The target is [citrate (pro-3S)-lyase] ligase from Enterobacteriaceae, possibly a single domain of it: MFGNNIFTQVKRSENKKMAAITQFLKENDLSVDTTVEVFITVTRDDRLIACGGIAGNIIKCVAICESVRGEGLALTLATELINLAYERHCTHLFIYTKTEYESLFKQCGFSTLTSVPGIMVLMENSTTRLKTLR

The starting binder is an antibody Fv with a heavy and a light chain: VH: QVQLVQSGAEVKKPGASVKVSCKASGYNFLNSLIHWVRQAPGQGLEWMGWIRASTGLTNFAQIFQGRVTLTRDTSISTAYMDLNRLKSDDTAVYYCARVINLPLQPPYRWMDVWGAGTTVTVSS VL: DIQMTQSPSSLSASVGDRVTITCQASQDISKYLNWYQQQPGKAPKLLIYDADNLHTGVPSRFSGSGSGTDFTFTISSLQPEDIGTYYCQQTYDGYTFGGGTKLEIK

This is the structural model for those sequences.
Amino acid sequence: MFGNNIFTQVKRSENKKMAAITQFLKENDLSVDTTVEVFITVTRDDRLIACGGIAGNIIKCVAICESVRGEGLALTLATELINLAYERHCTHLFIYTKTEYESLFKQCGFSTLTSVPGIMVLMENSTTRLKTLR
Amino acid sequence: QVQLVQSGAEVKKPGASVKVSCKASGYNFLNSLIHWVRQAPGQGLEWMGWIRASTGLTNFAQIFQGRVTLTRDTSISTAYMDLNRLKSDDTAVYYCARVINLPLQPPYRWMDVWGAGTTVTVSS
Amino acid sequence: DIQMTQSPSSLSASVGDRVTITCQASQDISKYLNWYQQQPGKAPKLLIYDADNLHTGVPSRFSGSGSGTDFTFTISSLQPEDIGTYYCQQTYDGYTFGGGTKLEIK
């Protein structure tokens, strides 16, 4: 049953949860960036299946377990990361993530600034979309 | 037409738990945060936390971290607040309140609709 | 933690009076401050959001102003139905309420 995903905000001071995040990122060929201030994690049956972090106005450290990579969960995580950044008073956002997540963040209104093909992309949101929704 | 309907009054003993419900109607429940605010007799308002109806993501005031659990059931548009290890100073009226959160937009920062409150009395 | 100091804690005024209530935040909160009214035995009701925006359906005698750390709530001409307790709330970091101002008529 796929409806039992639990979304949690995790501060760097939460040592047990940070250890799990660090291991999960390592399994996805990423490391915890020291500038990341807060994470959002997704767990199912007490197992970490996705996460992402915020460093000021930059979304980073995004990893999603391959078995659950669908637009439903991935888009929900992306939306929560964007909401968290907005709640922290950042509206002009940047995303530094693996190229496989580029299309996901394009669905959220981000555009690619530059990339290292097959490795990483840097993206930013457009404030023009917020104006047209008014 | 938009309203939040809360469950009835509760009387509990110290050490017990309480679960208060908040049923939303007249709007799309998924487009909201549900905040919980309590008020002890003769005292002011105290913010406890919120839950995002769409995802179930929660955030809590530090004083309530570890004692409060917020959940929701999207099939019946209902949010729940569980408070455990009750003490006599948890005697209060517990309110739920809506904050609008439209898709892919920043949530509002004000509570525009409130429930009528649920009185919880903790006494030995 | 952002602390909100609300003044006065209580006041008594006559119908027709101009009433002023203040809130001071312990740090700069921009304009992220709301005002609520709570009448006796009732749930709080939103009056003003983001310092100076009148919520829909709220009478124009209510107003708010300020930014940064100092905020003011005003009733231009007090009415009998305005009895109750008024709360400010910062929403910059968390959702901290002020201590409240109990308003009595006469």

The site on the target spans a helix carrying T76, T79, E80, I82, N83, Y86 and E87, the loop residues H89 and T91, and the strand residues F7, T8, Q9, K11 and I40. At the start, heavy R52, T55 and L57 in CDR-H2 gather around target E80 and the neighbouring strand. Heavy P106 and R109 in CDR-H3 meet target Y86, while light Y32 and Y92 rest against target H89. Antibody residues are numbered sequentially along each chain.

All structures and all gains or losses in binding described here are computed, and none has been checked by experiment. Each mutant is built on and compared with the best design so far, called the template.

What happens with heavy L57K? The modelled interaction gets much weaker. The leucine lies against target F7, T8, Q9 and E80, where strand meets helix. The lysine instead forms a salt bridge with target E87, and the binder shifts. Heavy L104 finds new contacts, but light Y32 leaves target H89. The new charge pair seems a poor exchange for a nonpolar side chain fitted against the strand.

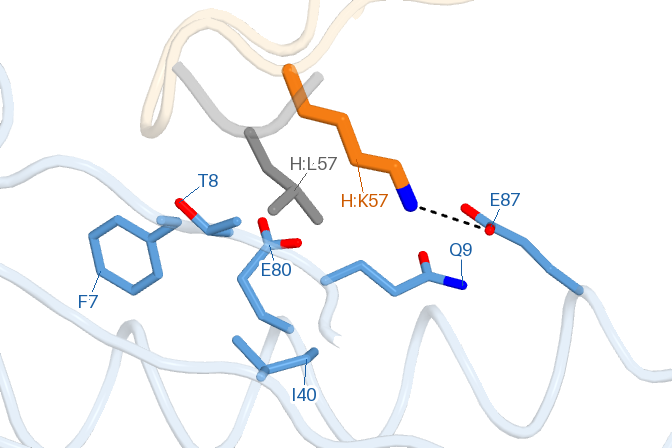
Heavy L57K is shown with target F7, T8, Q9, I40, E80 and E87, with the old side chain in gray, the new one in orange and target residues in blue. Only one of the repeated predictions is pictured each time, with dashes for its possible hydrogen bonds; only those that persist from model to model count as bonds in the text.

How do heavy R52H, heavy Q105K and light Y92N fare together? This mutant is far less likely to bind, by the model, which cannot place it with confidence. In the template, heavy R52 forms salt bridges with target E80 and E87, light Y92 lies against target H89, and heavy Q105 only grazes the helix. Histidine is shorter than arginine and mostly uncharged, so lost charge pairing is a plausible cause, though the changes cannot be judged separately.

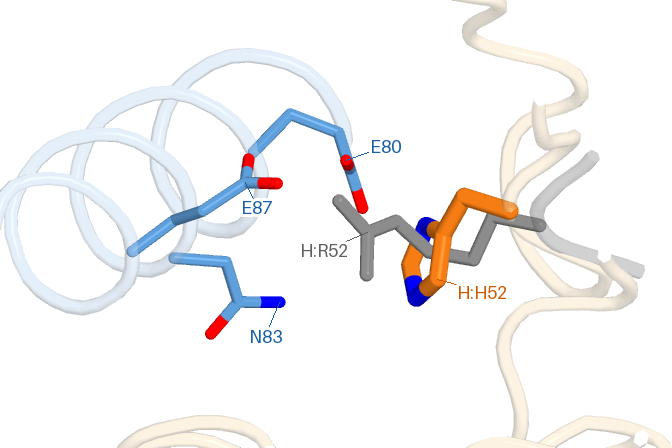
Heavy R52H is shown with target E80, N83 and E87.

What about heavy T55A and L57Y, combined with heavy Q105K? Predicted binding is sharply reduced, and no reliable pose emerges. Heavy T55 nestles against target F7, T76 and E80 and hydrogen-bonds to E80, using a hydroxyl that alanine lacks. Tyrosine also brings a large ring to the space that heavy L57 fills. Either could matter, as could the added lysine.

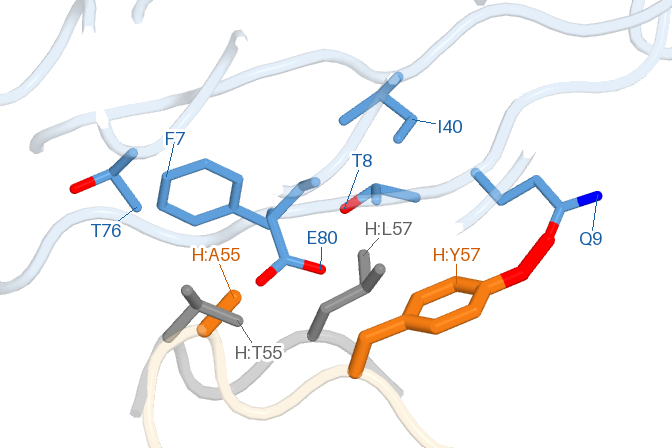
Heavy L57Y and T55A appear with target F7, T8, Q9, I40, T76 and E80.

What does heavy R109H do? The modelled interface deteriorates. The arginine donates a hydrogen bond to the backbone of target Y86, near the end of the helix, whereas the histidine only brushes target E87 and H89. The shorter side chain probably cannot reach the same backbone oxygen.

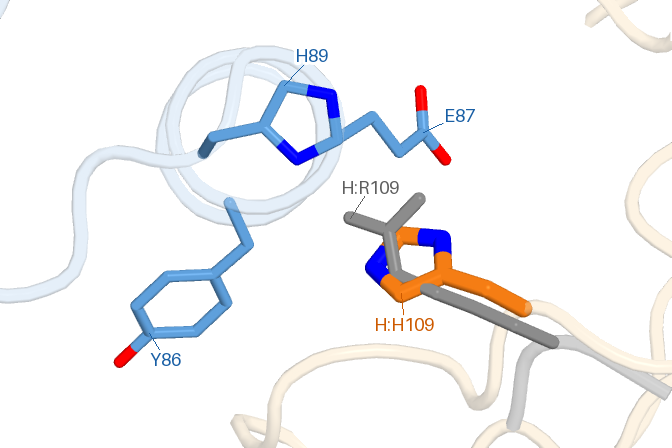
Heavy R109H is drawn beside target Y86, E87 and H89.

What follows from heavy S32Y, in CDR-H1? Predicted binding is improved, and this mutant becomes the template. Neither the serine nor the tyrosine makes lasting contact with the target, so the effect appears indirect. The backbone of heavy T58 now hydrogen-bonds to target Q9, and heavy L104 settles against target I82 with a backbone hydrogen bond to N83. Heavy R52 gives up its packing on target N83. The ring may help position the neighbouring loops, although the contacts do not show how.

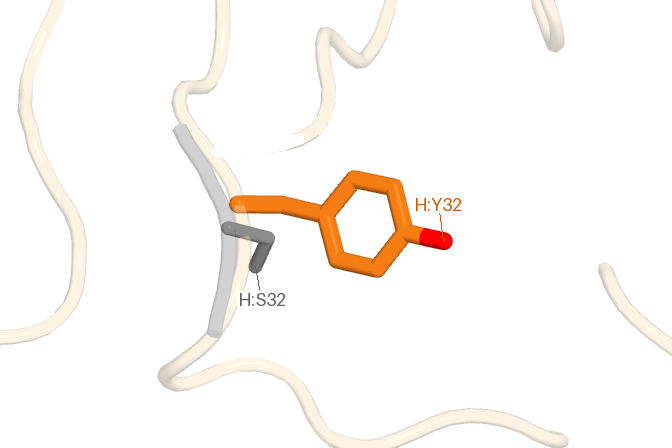
Heavy S32Y is shown with no target residue close enough to be drawn.

How does the model treat heavy R109K? The modelled interaction gets weaker. In the current template, the arginine hydrogen-bonds to the backbone of both target Y86 and E87, and the lysine keeps only the link to E87. A backbone hydrogen bond from heavy P107 to target R134 also disappears. Positive charge alone appears insufficient here, perhaps because arginine's broad, flat tip suits the backbone oxygens better.

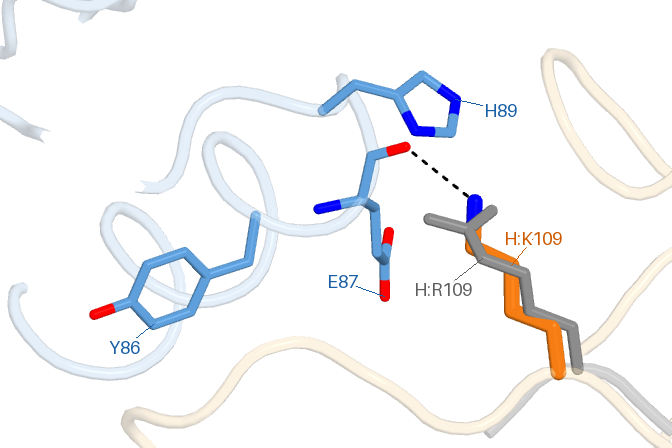
Heavy R109K is shown near target Y86, E87 and H89.

What is the effect of light Y92F, in CDR-L3? Predicted binding is essentially unchanged, and the template stays. Phenylalanine lies against target H89 as tyrosine does and preserves the backbone hydrogen bond to it. The tyrosine hydroxyl therefore seems dispensable.

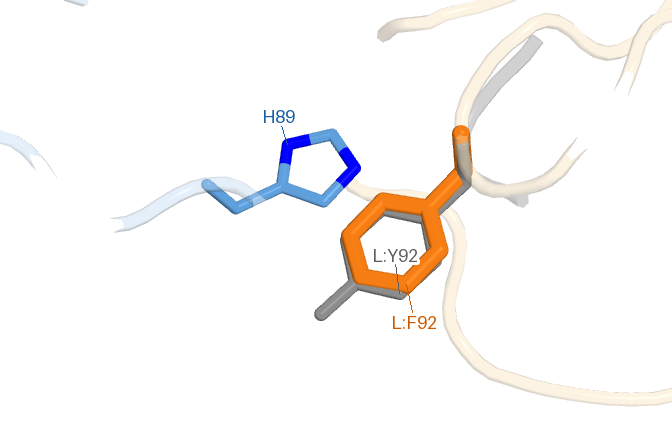
Light Y92F is shown next to target H89.

And heavy T55D? By the model, the mutant is much less likely to bind, and it has no dependable pose. The threonine touches target F7 and E80 and hydrogen-bonds to the latter. Aspartate removes that hydroxyl donor and puts a negative charge beside the glutamate, so repulsion is a likely explanation.

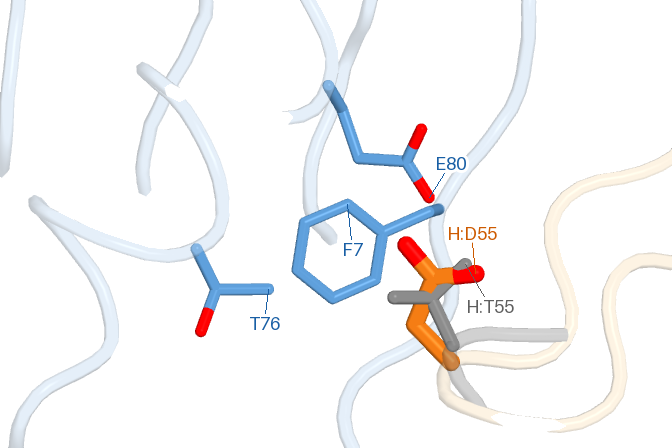
Heavy T55D, laid onto the template's pose, is shown with target F7, T76 and E80.

What comes of making heavy L33N, S54L and N101H at once? The modelled interface improves, and all three changes pass into the template. Heavy positions 33 and 54 have no stable target contact before or after. In CDR-H3, heavy N101 only skims target N83, whereas the histidine packs against it and forms a hydrogen bond. That is the most visible gain, though it cannot be credited apart from the other changes. The improvement comes despite heavy T55 leaving target F7 and heavy P107 losing its bond to target R134.

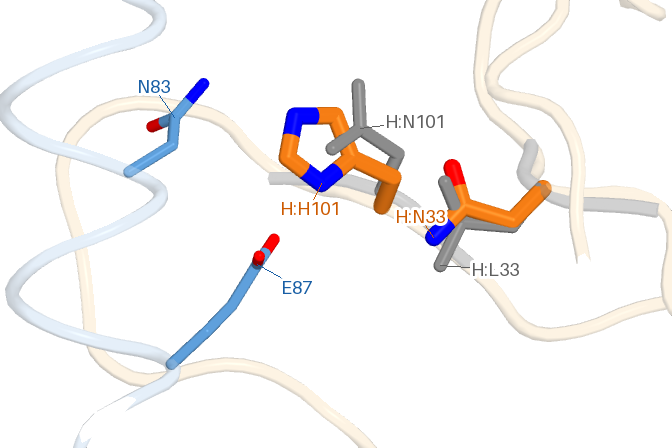
Heavy N101H and L33N are drawn with target N83 and E87.

How does a mutant with heavy R52D, heavy P106S and light Y32K behave? Predicted binding is greatly reduced, with no trustworthy pose. Aspartate puts a negative charge where heavy R52 pairs with target E80 and E87, which would be expected to repel. The mutant also loses the light Y32 ring that lies against target H89, and a proline that lightly touches target Y86 and T91 and may stiffen CDR-H3. The share of each change is unknown.

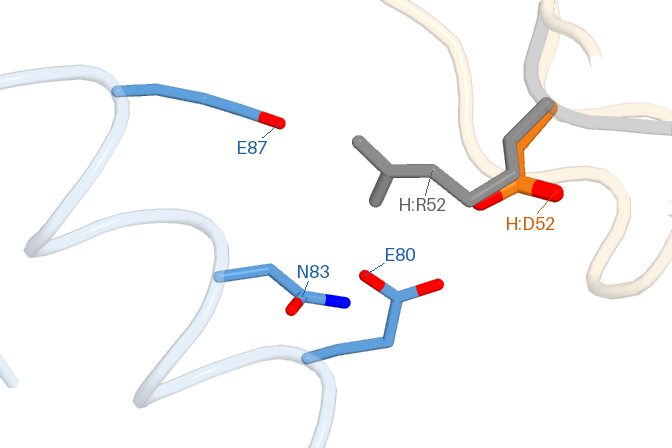
Heavy R52D, laid onto the template's pose, appears with target E80, N83 and E87.

What if heavy G56F, heavy L104I and light Y92I are combined? The modelled interface deteriorates severely, and the binder's position becomes uncertain. Heavy G56 just reaches target F7, and a bulky ring there could crowd the strand or strain the loop. Isoleucine alters the shape of heavy L104, which lies on target T79 and I82, and also replaces the light-chain ring against target H89. Any of these could contribute.

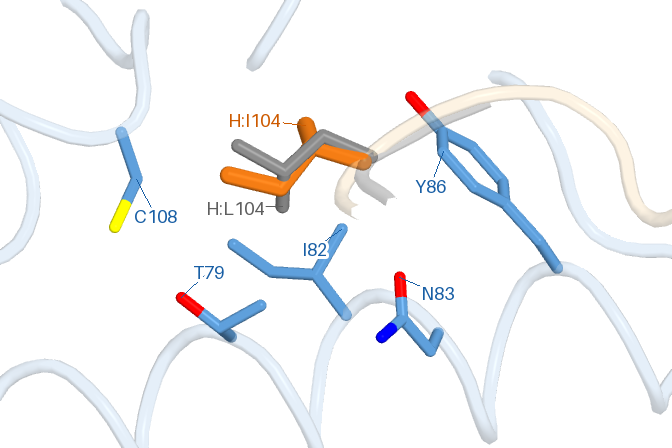
Heavy L104I is shown with target T79, I82, N83, Y86 and C108.

What does heavy L104V do alone? The modelled interaction becomes far weaker. Leucine covers target T79 and I82 while its backbone bonds to N83, but valine manages only a glancing contact with target Y86. The pose shifts, bringing heavy Q105 against target Y86 and T91, while the hydrogen bonds from heavy T55 to target E80 and heavy T58 to target Q9 are lost. Like isoleucine, valine branches close to the backbone, which suggests that leucine's shape and reach matter as well as its nonpolar character.

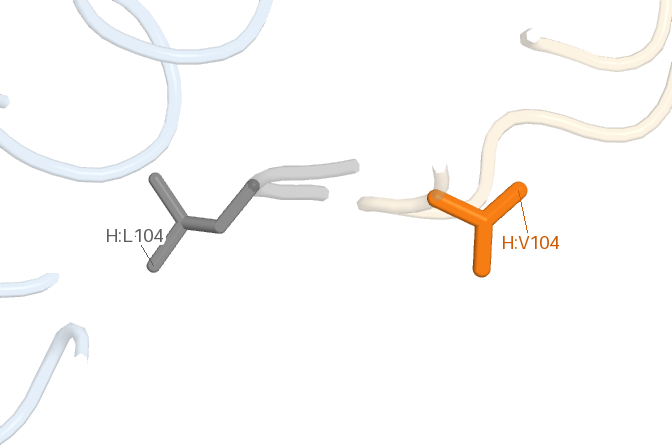
Heavy L104V is shown with the old binder laid onto the new pose and no target residue near enough to be drawn.

Where does heavy R109Y lead? This mutant is less likely to bind, by the model. Tyrosine packs against target H89 and hydrogen-bonds to it, but the arginine's bond to the backbone of target E87 is gone. As with histidine and lysine, the replacement seems unable to reproduce arginine's hold on the end of the helix.

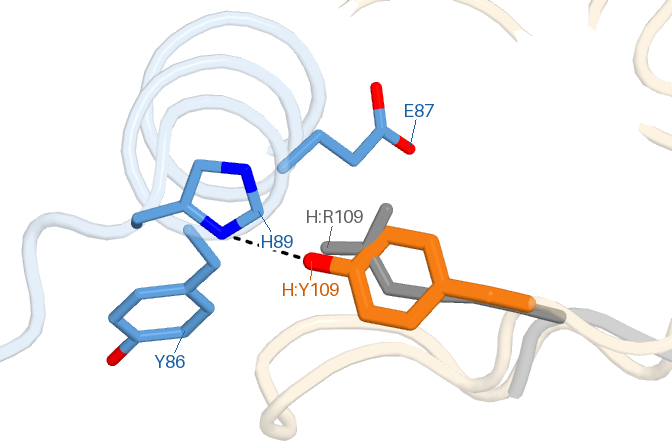
Heavy R109Y appears beside target Y86, E87 and H89.

What results from heavy L54H, H101N and R109N together? Predicted binding is heavily reduced. The return to asparagine at heavy 101 leaves only a faint contact with target N83, and heavy N109 has no lasting target contact. Heavy H54 grazes target T76, while heavy T55 and L104 pick up target F7 and C108 respectively. The lost hydrogen bonds to target N83 and E87 probably outweigh these additions, though the individual effects are not separated.

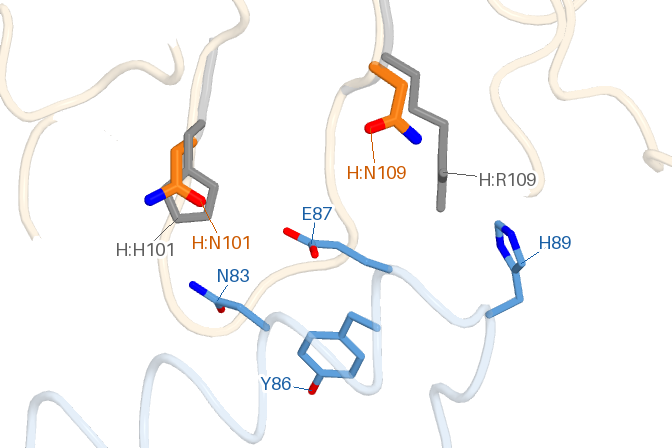
Heavy H101N and R109N are shown with target N83, Y86, E87 and H89.

How does light Y92P compare? The modelled interface deteriorates sharply. Proline still sits against target H89, but the backbone hydrogen bond disappears. Proline has no backbone NH and restricts the loop's shape. Since phenylalanine keeps the bond and is tolerated, backbone geometry probably matters here, although losing the aromatic ring may also count.

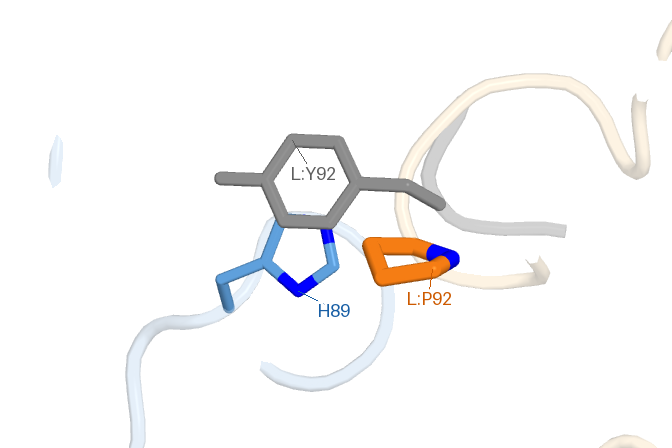
Light Y92P is drawn with target H89.

What happens with heavy L57N? The modelled interaction gets much weaker. Asparagine is close to leucine in size but polar, and it only skims target F7, Q9 and E80. The neighbouring heavy T58 loses its backbone bond to target Q9, and a new contact between heavy L104 and target C108 does not compensate. Together with the lysine result, this suggests that nonpolar packing at heavy 57 holds CDR-H2 against the strand.

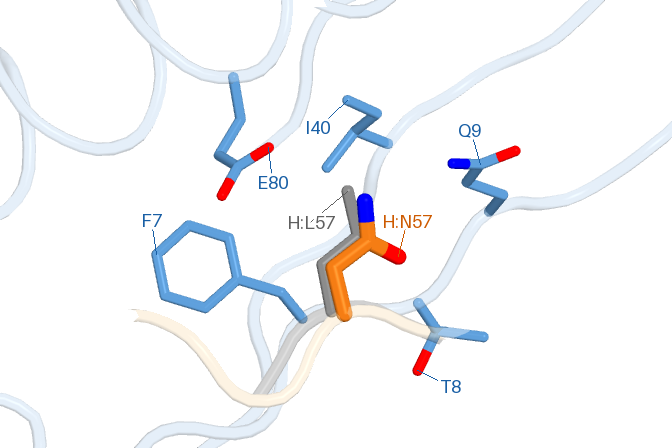
Heavy L57N is shown with target F7, T8, Q9, I40 and E80.

The best design overall carries heavy S32Y, L33N, S54L and N101H, with the light chain unchanged. It has a confidently modelled interface and is predicted to bind far better than the start: VH: QVQLVQSGAEVKKPGASVKVSCKASGYNFLNYNIHWVRQAPGQGLEWMGWIRALTGLTNFAQIFQGRVTLTRDTSISTAYMDLNRLKSDDTAVYYCARVIHLPLQPPYRWMDVWGAGTTVTVSS VL: DIQMTQSPSSLSASVGDRVTITCQASQDISKYLNWYQQQPGKAPKLLIYDADNLHTGVPSRFSGSGSGTDFTFTISSLQPEDIGTYYCQQTYDGYTFGGGTKLEIK

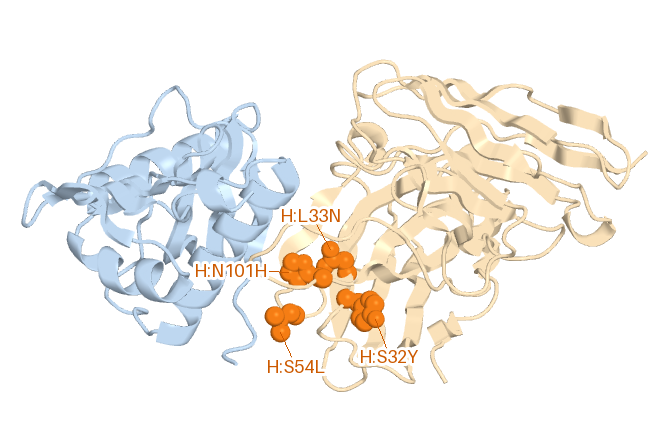
The whole final complex is shown with the target in pale blue, the binder in pale orange and the side chains that differ from the start as orange spheres.

What, then, does this target want from a binder? The predictions favor arginine at heavy 52 to pair with target E80 and E87, and threonine at heavy 55 to hydrogen-bond to E80. They favor leucine at heavy 57 against target F7, T8 and Q9, and at heavy 104 against target T79 and I82. Arginine suits heavy 109, facing the backbone of target E87, and target H89 sits between light Y32 and an aromatic residue at light 92, either tyrosine or phenylalanine. Heavy T58, Q62 and P107 add contacts with target Q9, K11 and Y86 respectively. Tyrosine at heavy 32 appears to help indirectly, and histidine at heavy 101, facing target N83, is favored in combination with heavy N33 and L54.

The predictions argue against negative charge near target E80, polar or charged side chains at heavy 57, a shorter branched residue at heavy 104, replacing heavy R109, and proline at light 92.